# Tuning a nanobody against the toxin HicA

A lone glutamate stands out in this site on the bacterial toxin HicA. It is the only acidic residue there, lying on a strand beside a helix that presents both greasy and basic side chains. Nothing here was tested at the bench: all structures and binding effects are model predictions.

Target sequence: MSQQFPSLTTQKLVRFFLRQGFYEDRQSGSHLTLKHSDGRCVTVPIHTGKDIGKGLLSKIIKGAGYSVEEFNQLR

Starting nanobody: QVQLVESGGGLVQAGGSLRLSCAVSGRTSSIKAVGWFRQAPGKEREFVATISRLLGVTLYADSVKGRFTISRDTAKNMVFLQMNSLKIEDTALYYCAVIDRSGRGSPLAEEAYSYWGQGTQVTVSS

Co-folded model of the target and the binder:
Amino acid sequence: MSQQFPSLTTQKLVRFFLRQGFYEDRQSGSHLTLKHSDGRCVTVPIHTGKDIGKGLLSKIIKGAGYSVEEFNQLR
Amino acid sequence: QVQLVESGGGLVQAGGSLRLSCAVSGRTSSIKAVGWFRQAPGKEREFVATISRLLGVTLYADSVKGRFTISRDTAKNMVFLQMNSLKIEDTALYYCAVIDRSGRGSPLAEEAYSYWGQGTQVTVSS
């Protein structure tokens, strides 16, 4: 059973996390930190209008505790 | 300290359109997001839409998705809510609100918003 991460812009990835209950915490240079009340924290690169590389996207999403299947269902 | 002034409310027939405006002033550099909420008589205040300052990311309540559009003019510190295909159920007092940099919590939750306008009435008839 094989699934792949889609292509996403930074804006769409941030929108996903906001829908999941994360909030914007701070910006540091070219990165935005998002936090969740359950203690999770993610950092997303801010490259407006560019797709996030699938390897980096996978790291960010899996680091936040989502499987590929969950991410694709919830986005 | 941030001040918010809503405008653009009024009476409109079902199926019609209105555009609400929110003028934001004061410490605008500390703002993380601007949102719209509404409260119908006898109901709890509910989320309508929000726009993040940094990336312009928008989120909408399911009940308004496809009909309402939140947008901004960053040069004028204005946020707008374009409301199309209005229904009688959209009748409410509409508030704009701001999350400042001290805010911690989902932009969908009214508790994350620290500053609120006084509201503008939208009434949708027959």
């Amino acid at each position: 059973m094989s699934q792949q991460f889609p292509s996403l812009t930074t804006q769409k990835l941030v929108r996903f996390f906001l829908r999941q209950g994360f909030y914007e915490d701070r910006q540091s240079g070219s990165h935005l930190t998002l936090k969740h009340s359950d203690g999770r924290c993610v950092t997303v690169p801010i490259h407006t209008g560019k797709d996030i590389g699938k390897g980096l996207l996978s790291k960010i999403i899996k680091g936040a505790g989502y499987s590929v299947e969950e991410f694709n269902q919830l986005r | 300290q941030v001040q918010l002034v809503e405008s653009g409310g009024g009476l409109v027939q079902a199926g019609g359109s209105l555009r609400l405006s929110c003028a934001v002033s004061g410490r605008t550099s500390s703002i993380k997001a601007v949102g719209w909420f509404r409260q119908a008589p006898g109901k709890e205040r509910e989320f309508v839409a929000t726009i993040s300052r940094l990336l312009g990311v928008t989120l909408y309540a399911d009940s308004v998705k496809g009909r309402f559009t939140i947008s901004r003019d960053t040069a004028k510190n204005m946020v707008f809510l374009q409301m199309n295909s209005l229904k009688i159920e959209d009748t409410a007092l509409y508030y704009c609100a701001v999350i400042d940099r001290s805010g911690r919590g989902s932009p969908l939750a009214e508790e994350a918003y620290s500053y609120w306008g006084q509201g503008t009435q939208v009434t949708v008839s027959s």

Numbering is sequential along each chain, not by an antibody scheme. At the start, the binder's CDR2 covered the target's helix around Val14 and Leu18, CDR3 lay near the target's Gly21 and Tyr23, and CDR1 reached the glutamate, Glu24. Each variant was made from the running best and compared with it, and every swap is in the binder.

## 1. S52R and V57Y

In CDR2, Ser52 only grazed HicA's Glu24, while Val57 nestled among HicA's Gln11, Val14, Arg15 and Leu18. Predicted binding was much weaker, and the complex could not be modelled reliably. Tyrosine may have been too large for the valine's niche, though the arginine could also have contributed.

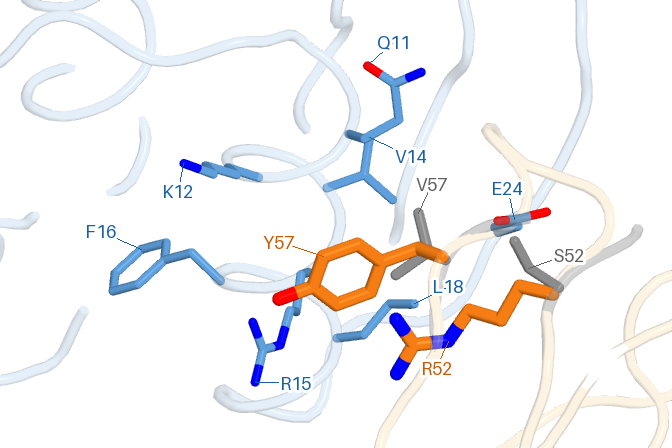
S52R and V57Y laid onto the earlier pose near HicA's Val14, Leu18 and Glu24, with old side chains gray, new ones orange and target residues blue. Here and below, any dashes link polar atoms that lie close in one sampled model; the text goes by what most predictions agree on, which may be fewer bonds.

## 2. K32R and G105P

Lys32 in CDR1 hydrogen-bonded to the backbone of HicA's Glu24, and Gly105 in CDR3 brushed HicA's Tyr23. Predicted affinity hardly moved. Arg32 kept the bond and leaned on Tyr23, but the binder's Leu54, Leu55 and Arg104 each gave up some packing, so gains and losses may have cancelled.

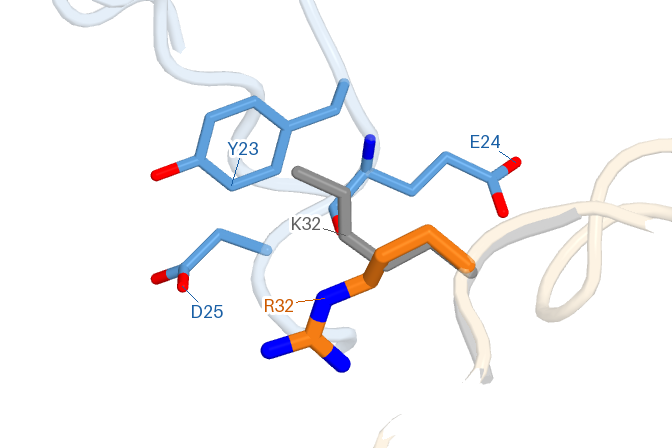
K32R beside HicA's Tyr23 and Glu24, with the old binder laid onto the new pose.

## 3. S52T and P107L

Ser52 sat at the fringe of the target's Glu24, and Pro107 in CDR3 rested on the target's Leu18. The pair was computed to be neutral. Thr52 hydrogen-bonded to Glu24 and Leu107 extended to the target's Tyr23, but the binder's Lys32 lost its bond, which suggests an even trade.

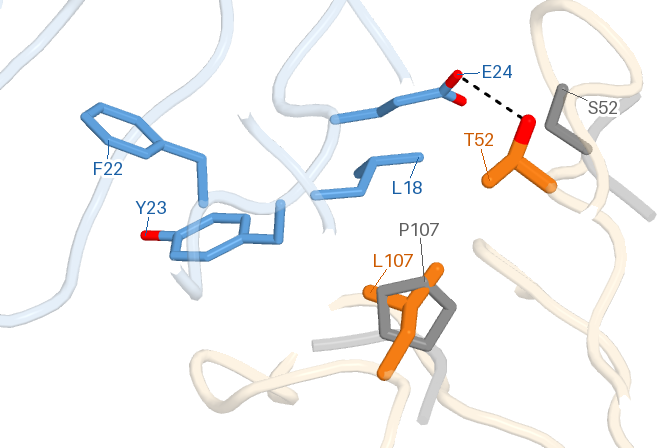
S52T and P107L with HicA's Leu18, Tyr23 and Glu24.

## 4. L55F and G103D

Leu55 in CDR2 lay against HicA's Val14 and Ile46, while Gly103 in CDR3 skimmed HicA's Tyr23. These swaps were predicted to diminish binding. Phe55 spread onto the target's Thr10, Gln11 and Leu32, and the binder's Val57 lost touch with Gln11. The ring may have crowded its neighbor, or the aspartate's charge may have been unwelcome.

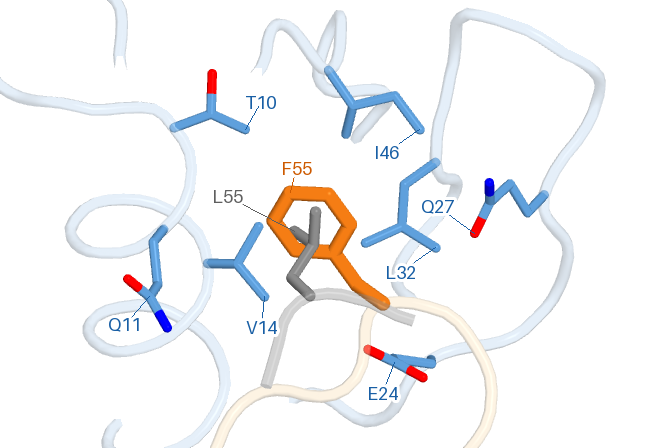
L55F among HicA's Thr10, Gln11, Val14, Leu32 and Ile46.

## 5. G105L

Gly105 had only a glancing contact with the target's Tyr23. Leucine left predicted binding about the same. It engaged Tyr23 no better, and new hydrogen bonds elsewhere came with lost CDR2 packing. This position seemed to offer a hydrophobic side chain little to grip.

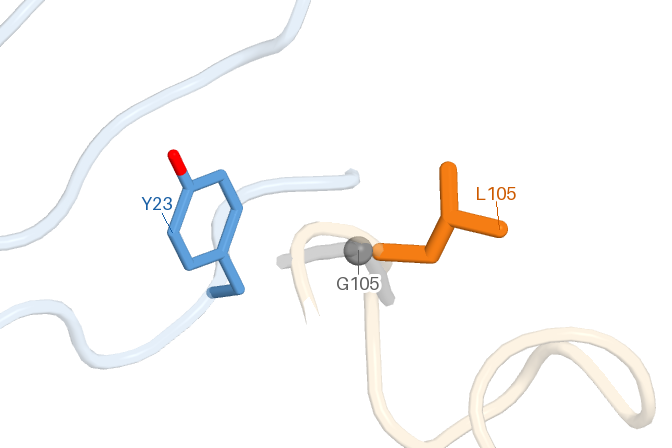
G105L near HicA's Tyr23.

## 6. T58E

Thr58 in CDR2 made marginal contact with HicA's Arg15. Predicted affinity stayed level. Despite the complementary charge, glutamate formed no salt bridge, probably because this side chain points away from the target.

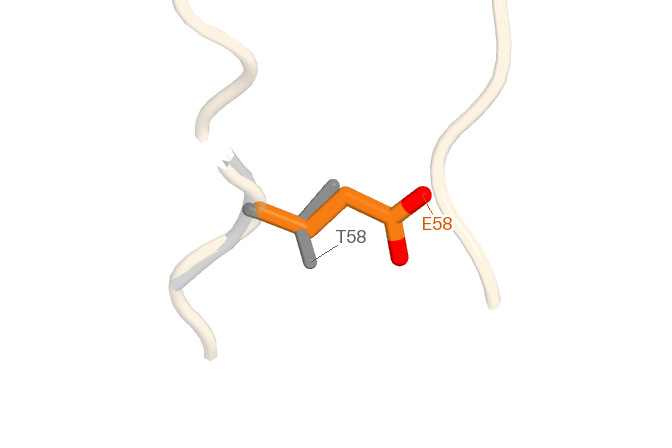
T58E, with no target residue close enough to draw.

## 7. L54T

Leu54 in CDR2 touched the target's Gln27, Leu32 and Ile46. The swap made little difference to predicted binding. Threonine kept the Leu32 contact and hydrogen-bonded to the target's Glu24, so a polar interaction apparently made up for lost hydrophobic surface.

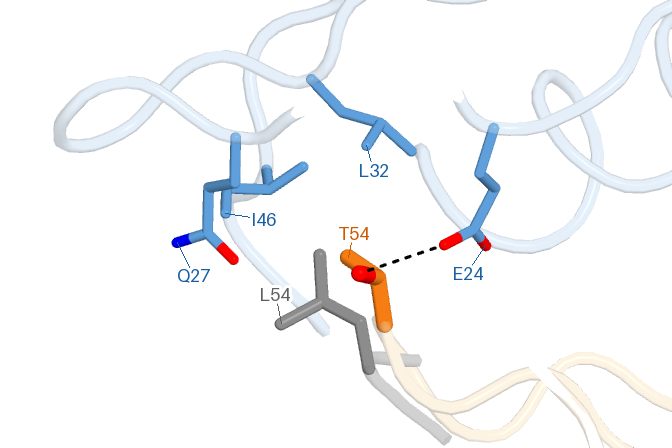
L54T with HicA's Glu24, Gln27, Leu32 and Ile46.

## 8. G103S

Gly103 lay at the edge of the interface, just reaching HicA's Tyr23. Predicted affinity increased, and this variant became the running best. Serine added no contact that would explain the gain. It may have steadied CDR3, since it allows fewer backbone conformations than glycine.

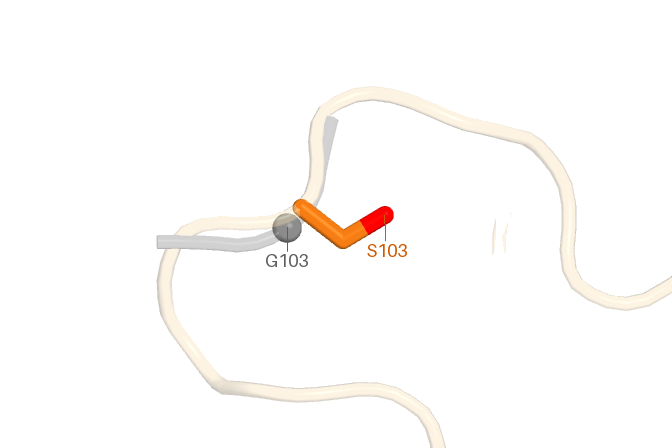
G103S, with no target residue close enough to draw.

## 9. G56R and S106P

Gly56 in CDR2 had no lasting contact with the target, and Ser106 in CDR3 sat against the target's Gly21. Together the swaps were predicted to boost binding, and both were carried forward. Arg56 merely brushed the target's Gln11, while Pro106 stayed on Gly21. Losing a glycine and gaining a proline could have stiffened the loops, but neither swap was tried alone.

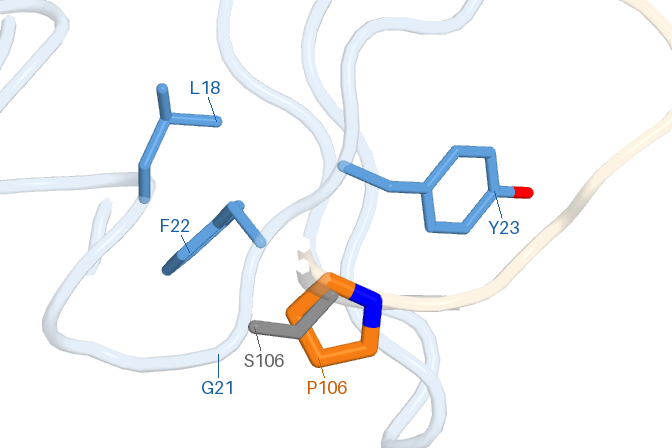
S106P beside HicA's Leu18, Gly21, Phe22 and Tyr23.

## 10. I99V

Ile99, at the base of CDR3, made no consistent contact with HicA. Predicted binding was essentially unchanged. Valine also stayed out of the interface, so trimming a methyl group presumably mattered little.

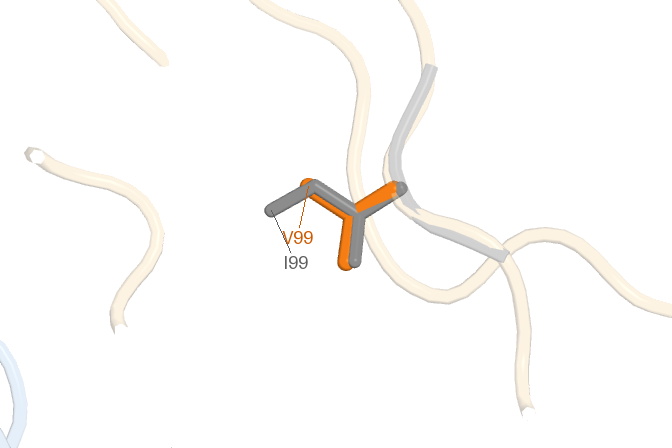
I99V, with no target residue close enough to draw.

## 11. L59F and P106N

Leu59 in CDR2 lay across HicA's Arg15, Leu18 and Arg19, and Pro106 covered HicA's Gly21. The combination was computed to be unfavorable. Phe59 kept the same partners and Asn106 hydrogen-bonded to the backbone of the target's Leu18 and Phe22, but the binder's Val57 slipped off the target's Gln11. Added bulk or the loss of proline's rigidity may have outweighed the new bonds.

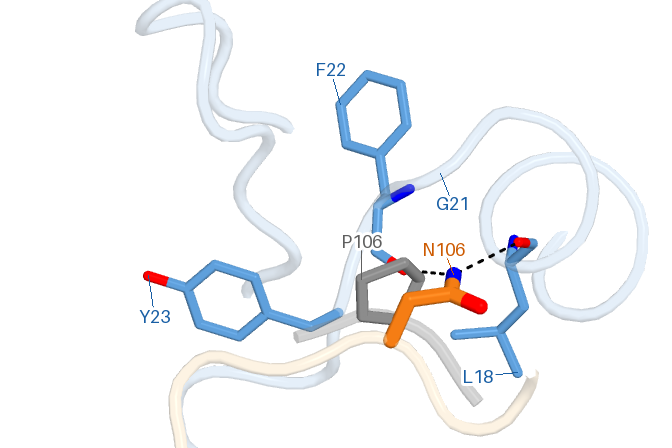
P106N with HicA's Leu18, Gly21 and Phe22.

## 12. T58Y and L59T

In the running best, Thr58's backbone hydrogen-bonded to the target's Arg15, and Leu59 spanned Arg15, Leu18 and Arg19 on the same helix. Predicted affinity decreased sharply, and no trustworthy binding mode emerged. Threonine was plausibly too short and polar to cover Leu18 and the arginine stems, although the tyrosine's share is unknown.

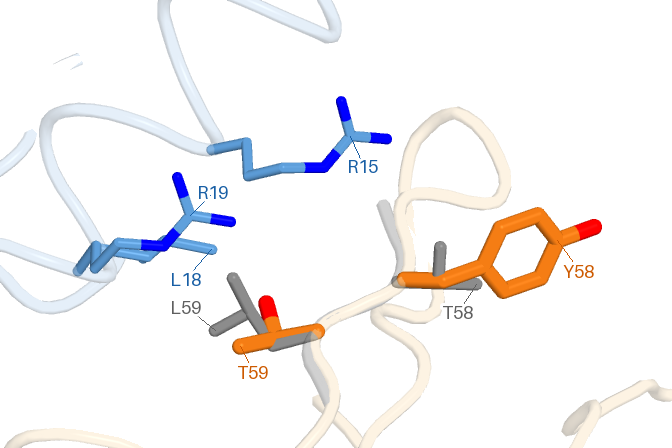
T58Y and L59T laid onto the earlier pose near HicA's Arg15, Leu18 and Arg19.

## 13. L55M and T58I

Leu55 contacted HicA's Val14 and Ile46, with a backbone hydrogen bond to HicA's Gln11. Thr58 held its backbone bond to HicA's Arg15. Predicted binding was weaker. Met55 traded Val14 for the target's Thr10, and Ile58 lost the Arg15 bond. Either change could have loosened CDR2's hold on the helix.

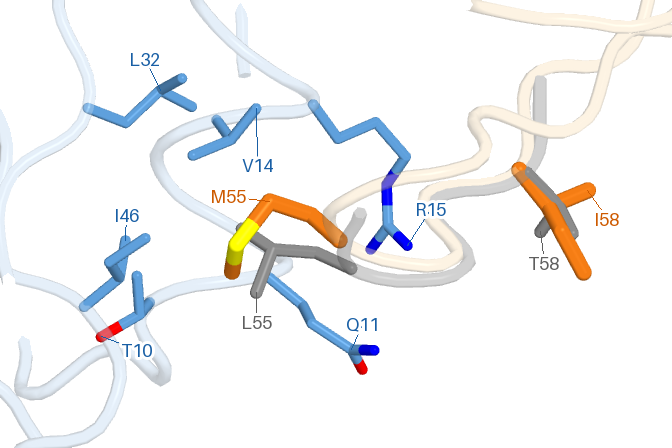
L55M and T58I with HicA's Thr10, Val14, Arg15 and Ile46.

## 14. R56D

Arg56 only skirted the target's Gln11. Reversing its charge had no clear effect on predicted affinity. Asp56 bonded to Gln11 through its backbone, while the binder's Leu55 lost contact with the target's Val14. Charge at this position therefore seemed unimportant.

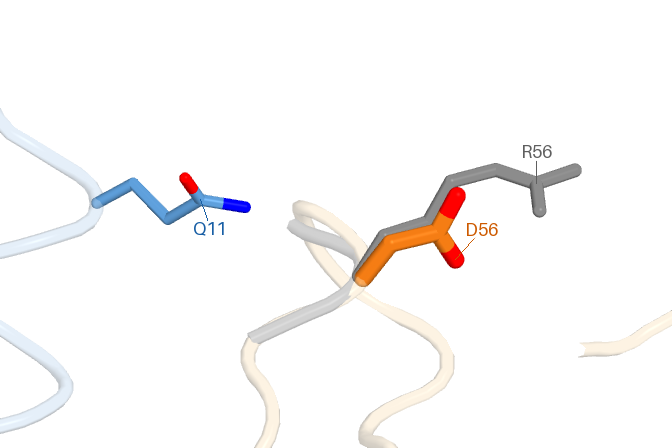
R56D next to HicA's Gln11.

## 15. S52T, L59I and R104K

Ser52 grazed HicA's Glu24, and Leu59 covered HicA's Arg15, Leu18 and Arg19. Arg104 in CDR3 both leaned on and hydrogen-bonded to HicA's Tyr23. Predicted binding was stronger, and the trio entered the running best. Thr52 lightly touched Leu18 and Glu24, Ile59 kept leucine's partners, and Lys104 stayed on Tyr23 without the bond. The β-branched threonine and isoleucine may have firmed up CDR2, but the contacts do not single out a cause.

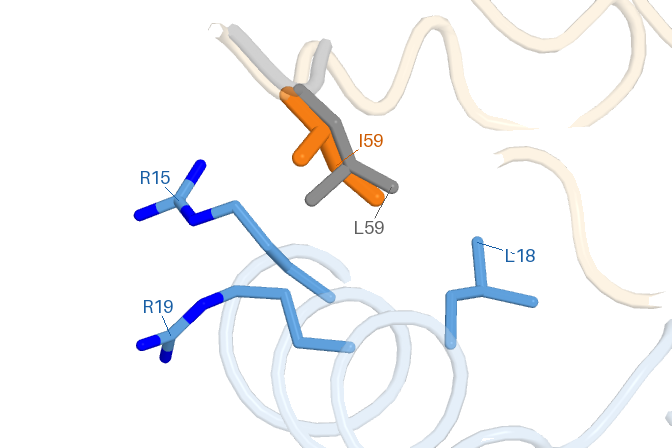
L59I against HicA's Arg15, Leu18 and Arg19.

## 16. V57F

Val57 was still tucked among the target's Gln11, Val14, Arg15 and Leu18. Phenylalanine was predicted to diminish binding greatly, leaving the binder without a dependable placement. As a lone swap, it was the clearest sign that this niche has no room for an aromatic ring, in line with variant 1.

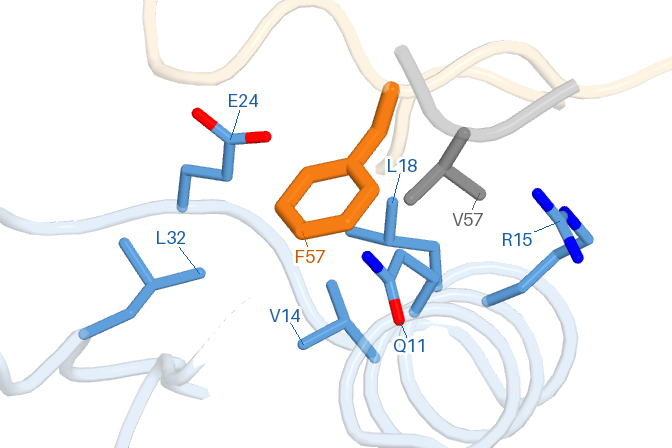
V57F with HicA's Gln11, Val14, Arg15 and Leu18.

## 17. K32R, T52I and V57L

Lys32 bonded to the backbone of HicA's Glu24, Thr52 brushed HicA's Leu18 and Glu24, and Val57 filled its niche on the helix. Predicted affinity decreased. Arg32 gained a salt bridge to Glu24, and the binder's Asp62 formed another with the target's Arg19. However, Ile52 only grazed Leu18, and Leu57 lost the target's Arg15 and Leu18. A poorer fit on the helix probably cost more than the exposed ion pairs returned.

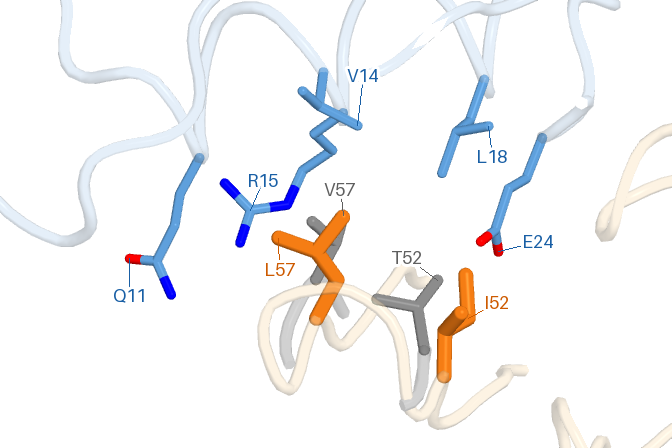
T52I and V57L near HicA's Val14, Arg15, Leu18 and Glu24.

## 18. T52R and L55F

Thr52 lay lightly against the target's Leu18 and Glu24, while Leu55 held the target's Val14 and Ile46 and bonded to its Gln11. The pair was computed to be highly unfavorable. Arg52 formed a salt bridge with Glu24, but Phe55 lost the backbone bond, and the binder's Leu54 came away from the target's Gln27 and Leu32. The larger side chains likely pushed CDR2 out of position.

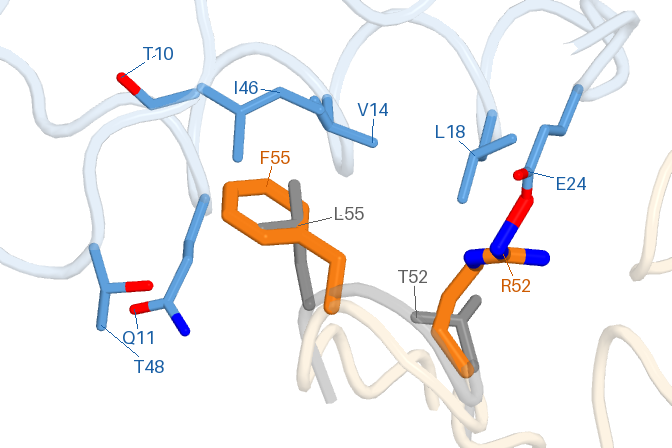
T52R and L55F with HicA's Gln11, Val14, Glu24 and Ile46.

## What the predictions favor against HicA

The best design was variant 15, carrying S52T, G56R, L59I, G103S, R104K and S106P. Its interface was modelled with confidence, and its predicted binding was much stronger than that of the starting nanobody.

Final nanobody: QVQLVESGGGLVQAGGSLRLSCAVSGRTSSIKAVGWFRQAPGKEREFVATITRLLRVTIYADSVKGRFTISRDTAKNMVFLQMNSLKIEDTALYYCAVIDRSSKGPPLAEEAYSYWGQGTQVTVSS

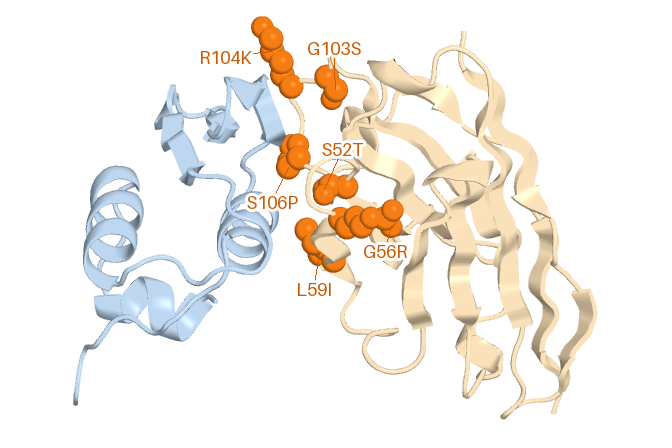
The final complex, with HicA pale blue, the nanobody pale orange and side chains that differ from the start as orange spheres.

The predictions favored compact aliphatic side chains in CDR2 against the target's helix: Val57 amid Gln11, Val14, Arg15 and Leu18, isoleucine or leucine at 59 across Arg15, Leu18 and Arg19, and Leu55 on Val14 and Ile46. Binder position 54 accepted leucine or threonine against the target's Leu32, and position 52 suited serine or threonine.

Around that core, the binder's Lys32 bonded to the target's Glu24 backbone, and Lys104, Pro106 and Pro107 met the target's Tyr23, Gly21 and Leu18, respectively. Serine was preferred to glycine at binder position 103, possibly because it restrains the loop.

Above all, the predictions argued against an aromatic ring at binder position 57. Arginine at 52, phenylalanine or methionine at 55, and phenylalanine or threonine at 59 also fared poorly, though always alongside other swaps. Extra hydrogen bonds and salt bridges, even to the inviting Glu24, brought no predicted gain when the close fit of CDR2 was disturbed.